# Reading a Minibinder Interface, One Variant at a Time

The target is a DUF4817 domain-containing protein from the spider *Araneus ventricosus*.

Target sequence: MEGCHSLRGLSFNGNMPENWRRFKHLFAICLMASGNKMKSSEVKVAILMNAAGEEAAEVFNTFNISAEERKVFDKVIHQFEKFTTPKKIVAVEFEFGFAAQEP

The binder is an 87-residue minibinder.

Starting design: MKIELIFEGDKLTVIIRKDGEEEEYVFTGKMEELVVKLVKALRKNGFTREQIREMIRMLKEIIKNNENNNAKAFQMYRVLRKYMEAQ

Folding the sequences together gives this model.
């Protein structure tokens, strides 16, 4: 794997906690190898989001954090960790104003 | 009419309530398999393709509003969207 150009994005297939752990680890290596570890928090967020890919950007836009917090690298990392933390039960409910019909 | 989806590990429970009746399905498997089974259960209960697409839009809004902002819900949304686009 040659530098940051070879870093695969955050996968949303399969085991998300493991996908995030692996991506975070490789991203940290990429920051070090590319000389970007000491860059500003805002620059590191931009690098992170570019590396993580389009689906991760969609998720990033759902985080309930302020515009200022979106520039804070550690806050953004925490939000992804929270998002990928396994939950025992995940429930979603839909209510429709119509009765379902046969196709 | 009300649909509830409950994820526990690799298990998906689908509860469909209509006209005072309740149907319950319990599926296990990978998300790709669960989505296929979910869509089949919805179609069996009279959902059209258009109504399922509306459910997908509702799921996107739930995720965006952080009411159930978790990777599991997002994974279902993405797999379900792709499956329905292929139909």
């Amino acid at each position: 794997m040659e530098g940051c150009h070879s870093l695969r994005g955050l996968s949303f297939n399969g085991n998300m906690p493991e996908n995030w752990r692996r991506f975070k680890h490789l991203f940290a290596i990429c920051l070090m190898a590319s000389g970007n570890k000491m860059k500003s928090s805002e620059v590191k967020v931009a690098i992170l989001m570019n590396a993580a890919g389009e689906e991760a950007a969609e998720v990033f836009n759902t985080f309930n954090i302020s515009a200022e917090e979106r520039k804070v690298f550690d806050k953004v990392i925490h939000q992804f960790e929270k998002f990928t933390t396994p939950k025992k039960i995940v429930a979603v409910e839909f209510e429709f104003g119509f009765a379902a019909q046969e196709p | 009419m009300k649909i509830e989806l409950i994820f526990e590990g690799d298990k998906l429970t689908v509860i469909i309530r209509k006209d005072g009746e309740e149907e319950e399905y319990v599926f296990t498997g990978k998300m790709e398999e669960l989505v296929v089974k979910l869509v089949k259960a919805l179609r069996k209960n009279g959902f059209t393709r258009e109504q399922i697409r509306e459910m997908i839009r509702m799921l996107k809004e739930i995720i965006k509003n952080n009411e159930n902002n978790n990777a599991k819900a997002f994974q279902m949304y993405r797999v379900l969207r792709k499956y329905m686009e292929a139909q």

Every structure here is a computed model, and every gain, loss or absence of effect is a computational estimate, not a laboratory measurement.

In the starting model, strand 1 of the binder pairs with the target strand Val90 to Phe96: the backbones of binder Met1, Ile3, Leu5 and Phe7 hydrogen-bond with target Phe96, Phe94, Val92 and Val90. Behind that strand, binder helix 2 lays Met55, Met58, Leu59 and Ile62 over the target's Val92, Phe94 and Phe96. Helix 3 covers a second patch, where binder Phe74 packs against target Phe12, Glu58, Val59 and Phe83, while Gln75 and Arg78 hold the loop around Phe12. This design is the first parent. A variant replaces the parent only if it is predicted to be better.

## 1. Positions 5, 47 and 71

What does p.Leu5Gln + p.Phe47Tyr + p.Ala71Met do, with changes in strand 1, a loop and helix 3?

This variant is predicted to strongly diminish binding, so the parent stays. In the parent, Leu5 packs on target Phe94, Phe47 on Phe96 and Ala100, and Ala71 on Met16 and Phe83. The variant's model is too uncertain to show what replaces these contacts. Polar glutamine may suit the greasy strand poorly, but the three changes cannot be separated.

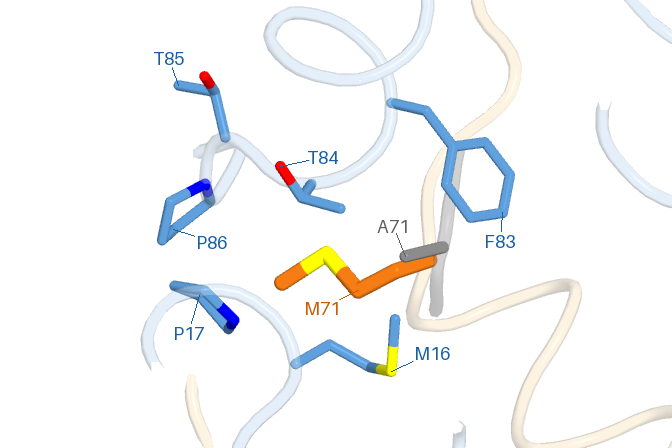
p.Ala71Met, with the old side chain in gray, the new one in orange and target residues, including Met16, Phe83 and Thr84, in blue. Dashes in these pictures mark polar contacts in a single prediction; the text counts only contacts that most of the models share.

## 2. Positions 32, 46 and 69

How does the same parent respond to p.Glu32Asp + p.Gly46Gln + p.Asn69Tyr, one change in helix 1 and two in loops?

Binding is predicted to diminish strongly, and the parent is kept. Glu32 has no steady contact with the target. Gly46 offers a backbone hydrogen bond to target Gln101, and Asn69 hydrogen-bonds to Thr62 while packing on Phe83. No reliable placement emerges for the new residues. Tyrosine is much larger than asparagine and may crowd its spot, though the blame could lie with any of the three.

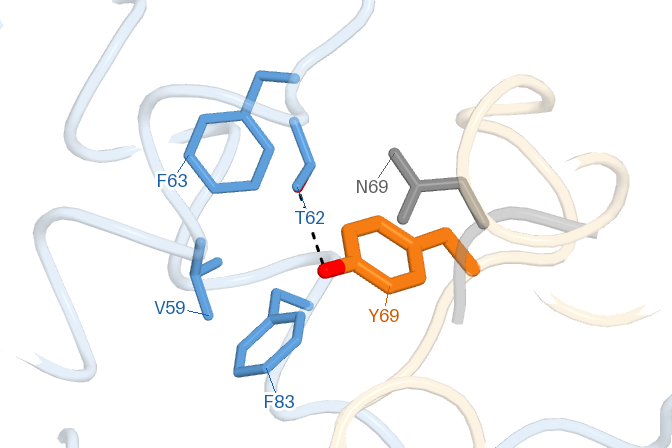
p.Asn69Tyr beside target Thr62, Phe63 and Phe83.

## 3. Positions 32, 66 and 75

What follows from p.Glu32Gly + p.Asn66Asp + p.Gln75Pro, in helix 1, a loop and helix 3?

The variant is predicted to diminish binding by a large margin, leaving the parent in place. Glu32 and Asn66 lack steady target contacts, whereas the Gln75 side chain hydrogen-bonds to the backbone of target Phe12 and Gly14 and packs on Met16. The new arrangement cannot be read with confidence. A likely factor is that proline has no polar side chain to replace those hydrogen bonds.

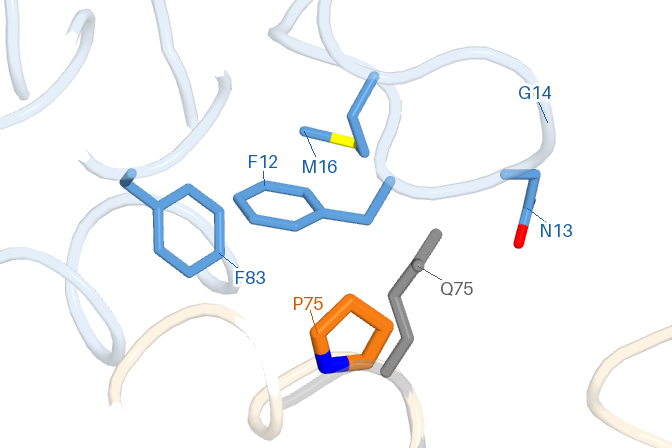
p.Gln75Pro near target Phe12, Gly14 and Met16.

## 4. Position 68

Does a single loop change, p.Asn68Gly, matter to the parent?

Yes: it is predicted to diminish binding, plainly but less drastically than a collapse, and the parent stays. Neither Asn68 nor Gly68 has a steady target contact. The visible losses are at neighboring binder residues, where Asn70 no longer packs on target Lys87, nor Lys72 on Val90. The effect therefore looks indirect.

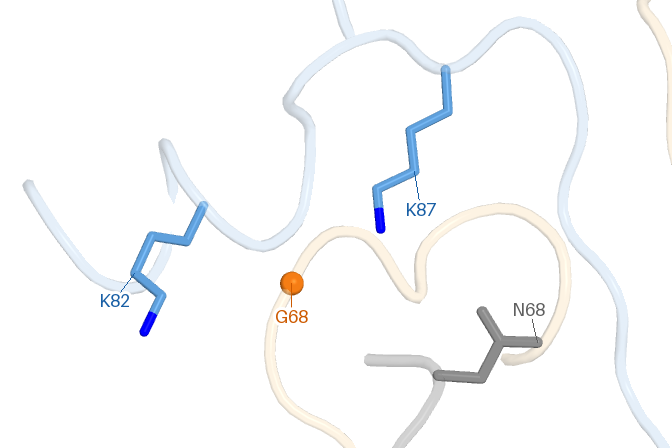
p.Asn68Gly near target Lys82 and Lys87, with the old binder laid onto the new pose.

## 5. Positions 46, 47 and 73

What happens with p.Gly46Ala + p.Phe47Leu + p.Ala73Leu, two loop changes and one in helix 3?

The variant is predicted to boost binding and becomes the new parent. There is a cost: position 46 loses its hydrogen bond with target Gln101, and position 47 its packing on Phe96 and Ala100. At position 73, alanine hardly reaches Val92, while leucine packs on both Val90 and Val92. That larger greasy surface is a plausible source of the gain, though the changes arrive together.

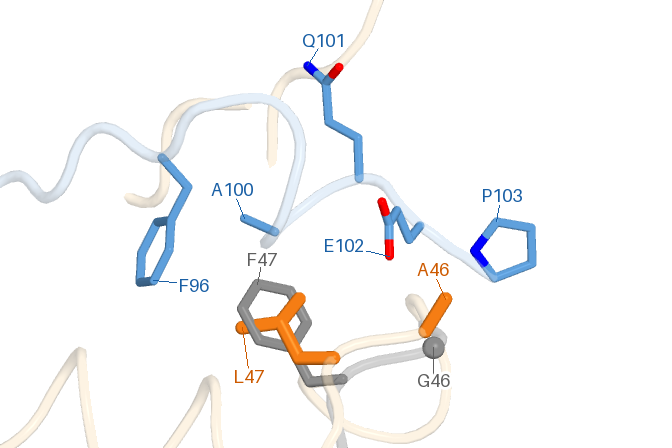
p.Gly46Ala + p.Phe47Leu near target Phe96, Ala100 and Gln101.

## 6. Positions 73, 75 and 78

Can helix 3 of the new parent take p.Leu73Trp + p.Gln75Met + p.Arg78Val?

Binding is predicted to diminish strongly, and the parent remains. There, Leu73 packs on target Val90 and Val92, Gln75 bonds to the Phe12 and Gly14 backbone, and Arg78 packs on Phe12 and forms a salt bridge with Glu55. The variant's contacts cannot be resolved. Methionine cannot supply glutamine's hydrogen bonds, which may contribute, but no single change can be held responsible.

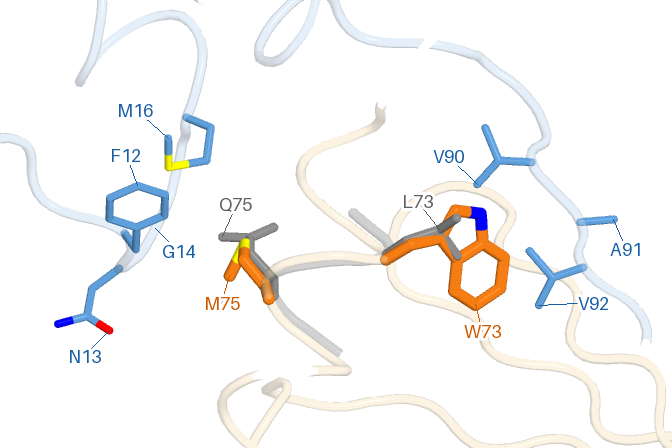
p.Leu73Trp + p.Gln75Met near target Phe12, Gly14, Met16, Val90 and Val92.

## 7. Positions 4, 8 and 78

What do p.Glu4Pro + p.Glu8Leu in strand 1, together with p.Arg78Thr in helix 3, do?

They are predicted to diminish binding greatly, so the parent holds. Pro4 packs on target Glu93, where Glu4 had placed a like charge nearby, and position 8 shifts its packing from Ile89 to Lys88. Arg78 had gripped Phe12, Asn13 and Glu55; Thr78 only grazes Glu55. Small threonine probably leaves much of that surface uncovered, although the other changes may also weigh in.

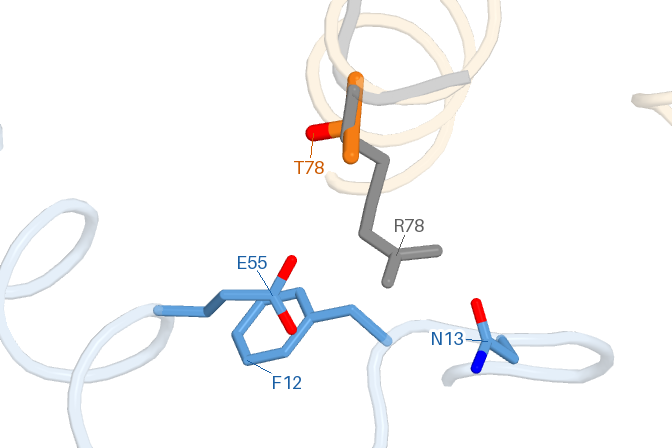
p.Arg78Thr near target Phe12, Asn13 and Glu55.

## 8. Positions 7, 18 and 76

How does the parent fare with p.Phe7Asn + p.Lys18Phe + p.Met76Arg, in strand 1, strand 2 and helix 3?

Poorly: the variant is predicted to diminish binding by a wide margin, and the parent is retained. Phe7 shares a backbone hydrogen bond with target Val90, while Lys18 and Met76 have no steady target contact. The new model is not dependable enough to compare. These contacts alone do not explain so large a drop.

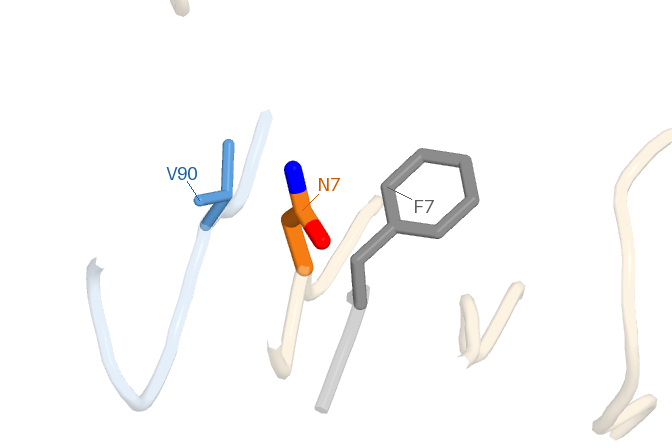
p.Phe7Asn beside target Val90, with the variant laid onto the earlier design's pose.

## 9. Positions 4, 47 and 62

What is the effect of p.Glu4Arg + p.Leu47Phe + p.Ile62Leu, in strand 1, a loop and helix 2?

A strong decrease in binding is predicted, and the parent stays. Glu4 sits near target Glu93, a like charge; Leu47 has no steady contact; Ile62 packs on Val92 and Phe94. The variant's interface is left unresolved. Arginine's charge is opposite to that of Glu93, so charge alone does not account for the result, and the contacts offer no clear reason.

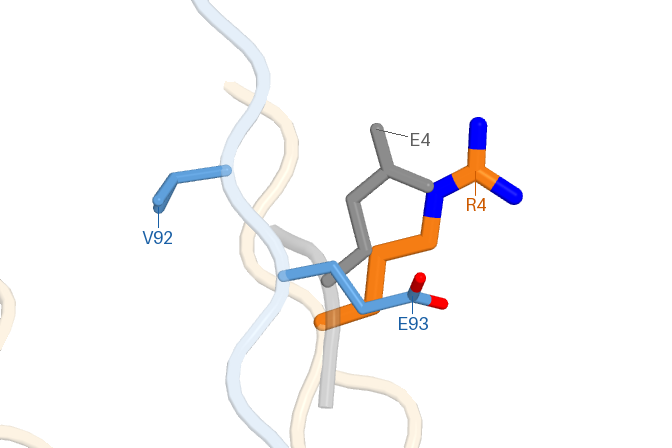
p.Glu4Arg near target Val92 and Glu93.

## 10. Positions 2, 46 and 74

What if the parent carries p.Lys2Leu + p.Ala46Leu + p.Phe74Leu, in strand 1, a loop and helix 3?

This variant is predicted to diminish binding severely, and it is not carried forward. Lys2 packs on target Glu95, Ala46 has no steady contact, and Phe74 fills a patch formed by Phe12, Glu58, Val59 and Phe83. What the new side chains touch remains unclear. Leucine is smaller than phenylalanine and not aromatic, so it may fill that patch less well, but the bundle hides each change's share.

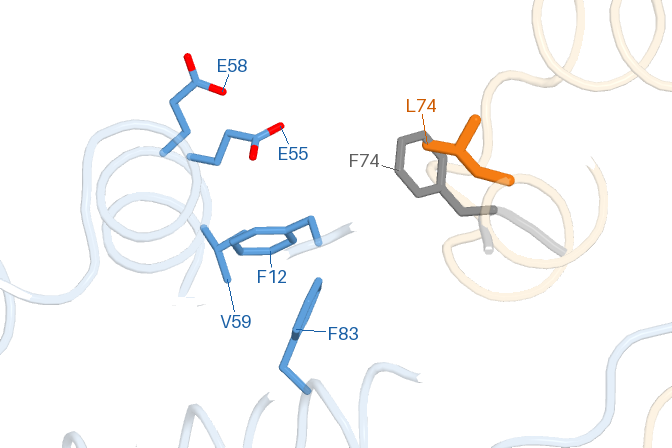
p.Phe74Leu among target Phe12, Glu58, Val59 and Phe83.

## 11. Position 78

What does p.Arg78Leu do when it is the only change in helix 3?

It is predicted to boost binding, and the variant becomes the parent. Arg78 has hydrogen bonds to target Asn13 and the Phe12 backbone, plus a salt bridge with Glu55. Leu78 gives these up yet still packs on Phe12 and Glu55. Nonpolar leucine probably suits the Phe12 surface well enough to outweigh the lost polar contacts. Here the effect belongs to one change.

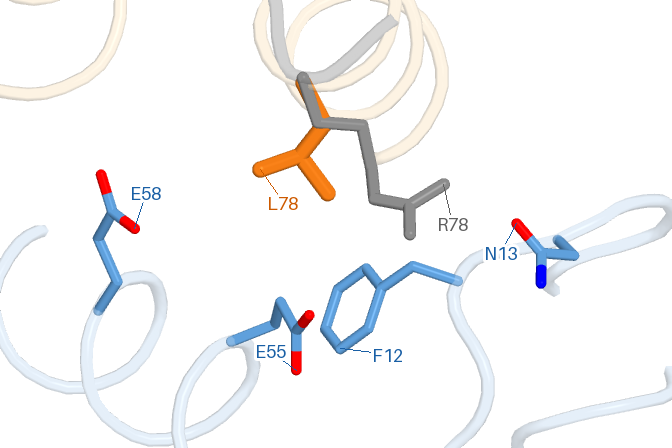
p.Arg78Leu near target Phe12, Asn13 and Glu55.

## 12. Positions 51, 73 and 75

Can side chains be trimmed with p.Gln51Ala + p.Leu73Gly + p.Gln75Asn, in helices 2 and 3?

Binding is predicted to diminish strongly, and the parent is kept. Gln51 only brushes target Phe96, but Leu73 packs on Val90 and Val92, and Gln75 holds the Phe12 and Gly14 backbone and packs on Met16. The variant cannot be placed reliably. Glycine has no side chain to cover the valines, a likely contributor alongside the shorter asparagine.

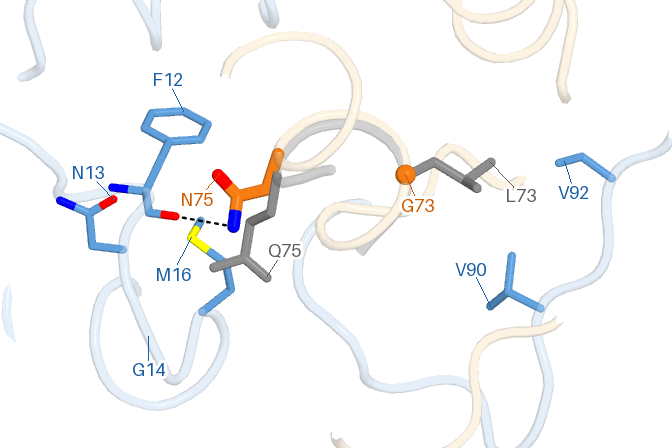
p.Leu73Gly + p.Gln75Asn near target Phe12, Gly14, Met16, Val90 and Val92.

## 13. Positions 55, 63 and 73

What comes of p.Met55Leu + p.Ile63Thr in helix 2 with p.Leu73Glu in helix 3?

The variant is predicted to diminish binding substantially, so the parent remains. Position 55 still packs on target Phe94 and Phe96, and position 63 still only skims Thr62. Glu73 gains a salt bridge with Lys87 but loses the packing on Val92. A charged side chain probably suits the valines less than leucine does, though the changes are not tested apart.

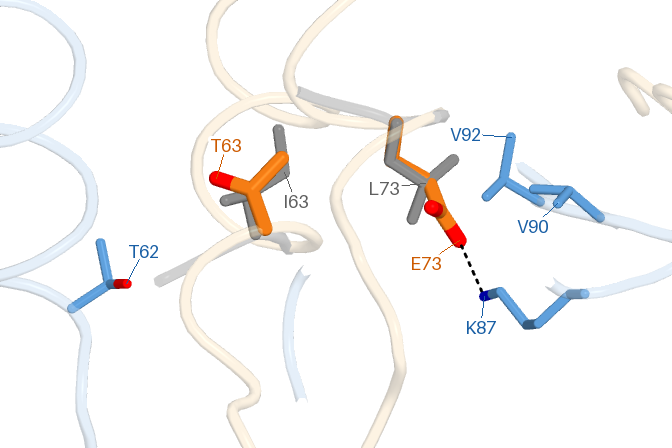
p.Ile63Thr + p.Leu73Glu near target Thr62, Lys87, Val90 and Val92.

## 14. Positions 4, 68 and 69

How does the parent respond to p.Glu4Ile + p.Asn68Gly + p.Asn69His, in strand 1 and a loop?

Binding is predicted to be boosted, and this variant becomes the parent. Ile4 lightly touches target Val92 and Glu93, and Gly68 lacks the backbone hydrogen bond that Asn68 makes to Lys87. His69 keeps the hydrogen bond to Thr62 and the packing on Phe83, and adds Phe63. Removing Glu4's like charge near Glu93 may help, but credit cannot be divided among the three.

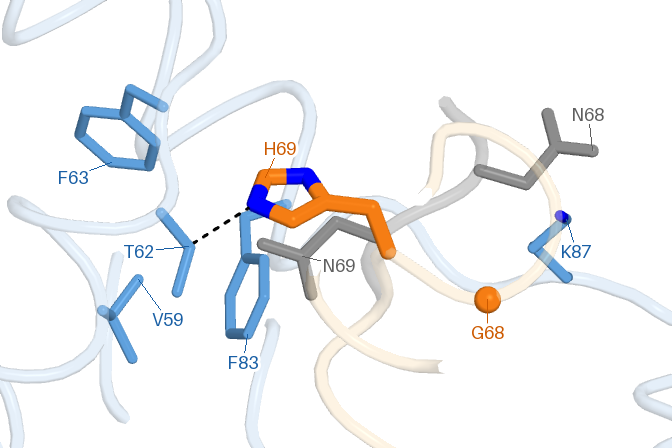
p.Asn68Gly + p.Asn69His near target Thr62, Phe63, Phe83 and Lys87.

## 15. Positions 67, 71 and 72

Does the parent tolerate p.Glu67Gly + p.Ala71Met + p.Lys72Pro, spanning a loop and the start of helix 3?

No: binding is predicted to diminish strongly, and the parent stays. Met71 still packs on target Met16 and Phe83 but loses Thr84 and the backbone hydrogen bond with Phe83. Pro72 still packs on Val90, and position 67 makes only faint contacts before and after. Nearby, His69 loses its hydrogen bond to Thr62. Methionine's extra bulk may disturb this close fit, but the other changes could do so too.

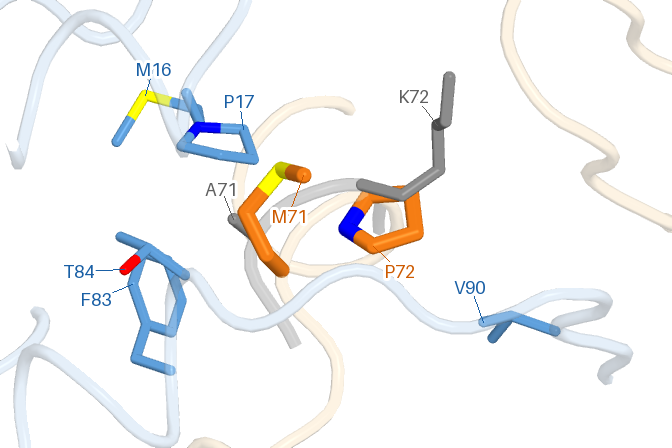
p.Ala71Met + p.Lys72Pro near target Met16, Phe83, Thr84 and Val90.

## 16. Position 50

Does p.Glu50Ser, a single change in helix 2, alter the outcome?

It is predicted to leave binding essentially unchanged, and the parent is kept. Neither glutamate nor serine has a steady target contact here, which fits the lack of effect.

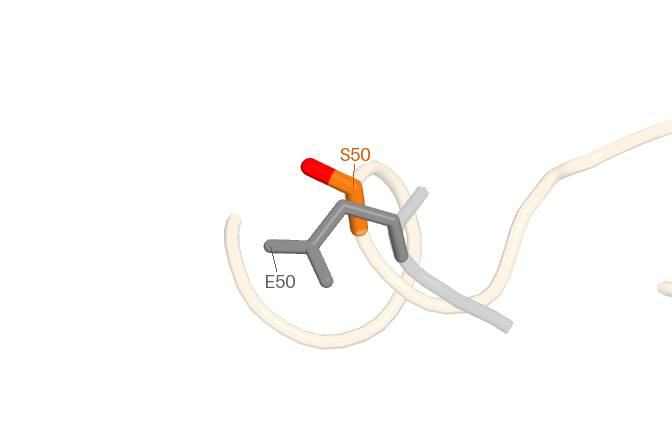
p.Glu50Ser, with no target residue close enough to be drawn.

## The final design and what this target wants

The best design is the parent that emerges from variant 14, carrying the changes from variants 5, 11 and 14. It is predicted to bind far better than the starting design.

Final design: MKIILIFEGDKLTVIIRKDGEEEEYVFTGKMEELVVKLVKALRKNALTREQIREMIRMLKEIIKNNEGHNAKLFQMYLVLRKYMEAQ

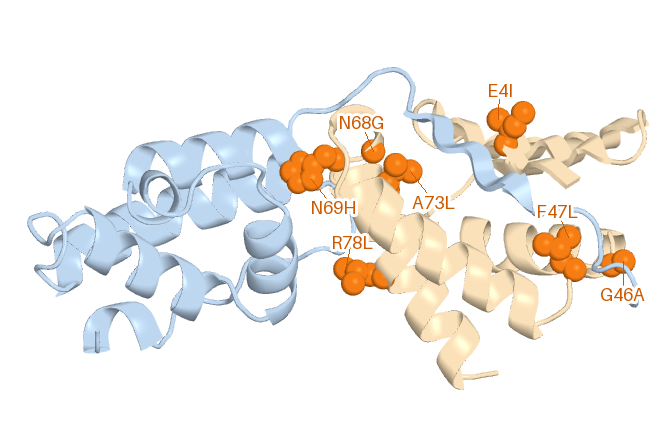
The whole final complex, with the target in pale blue, the binder in pale orange and the side chains that differ from the start as orange spheres.

The predictions favor a binder strand that pairs with target Val90 to Phe96, backed by greasy helix 2 side chains at 55, 58, 59 and 62. On helix 3, they favor a medium-sized greasy residue at 73 to cover Val90 and Val92: leucine appears in a gain, while tryptophan, glycine and glutamate all appear in losses, always in company. Position 78 gives the clearest lesson, since leucine alone improves on arginine there; valine and threonine fail only within bundles.

Glutamine at 75 looks worth keeping, because proline, methionine and asparagine each sit in a strongly weakened variant. Phenylalanine at 74 and small alanine at 71 also look sensible to keep, with less certainty. Histidine at 69 and isoleucine at 4 belong to a successful group, but their separate worth is unknown. Glycine at 68 hurts alone in the starting design yet sits within that later gain, so its value may depend on its surroundings.

What the predictions advise against is placing charge against the valines, giving up the polar hold on the Phe12 loop at position 75, or expecting much from position 50, which does not touch the target.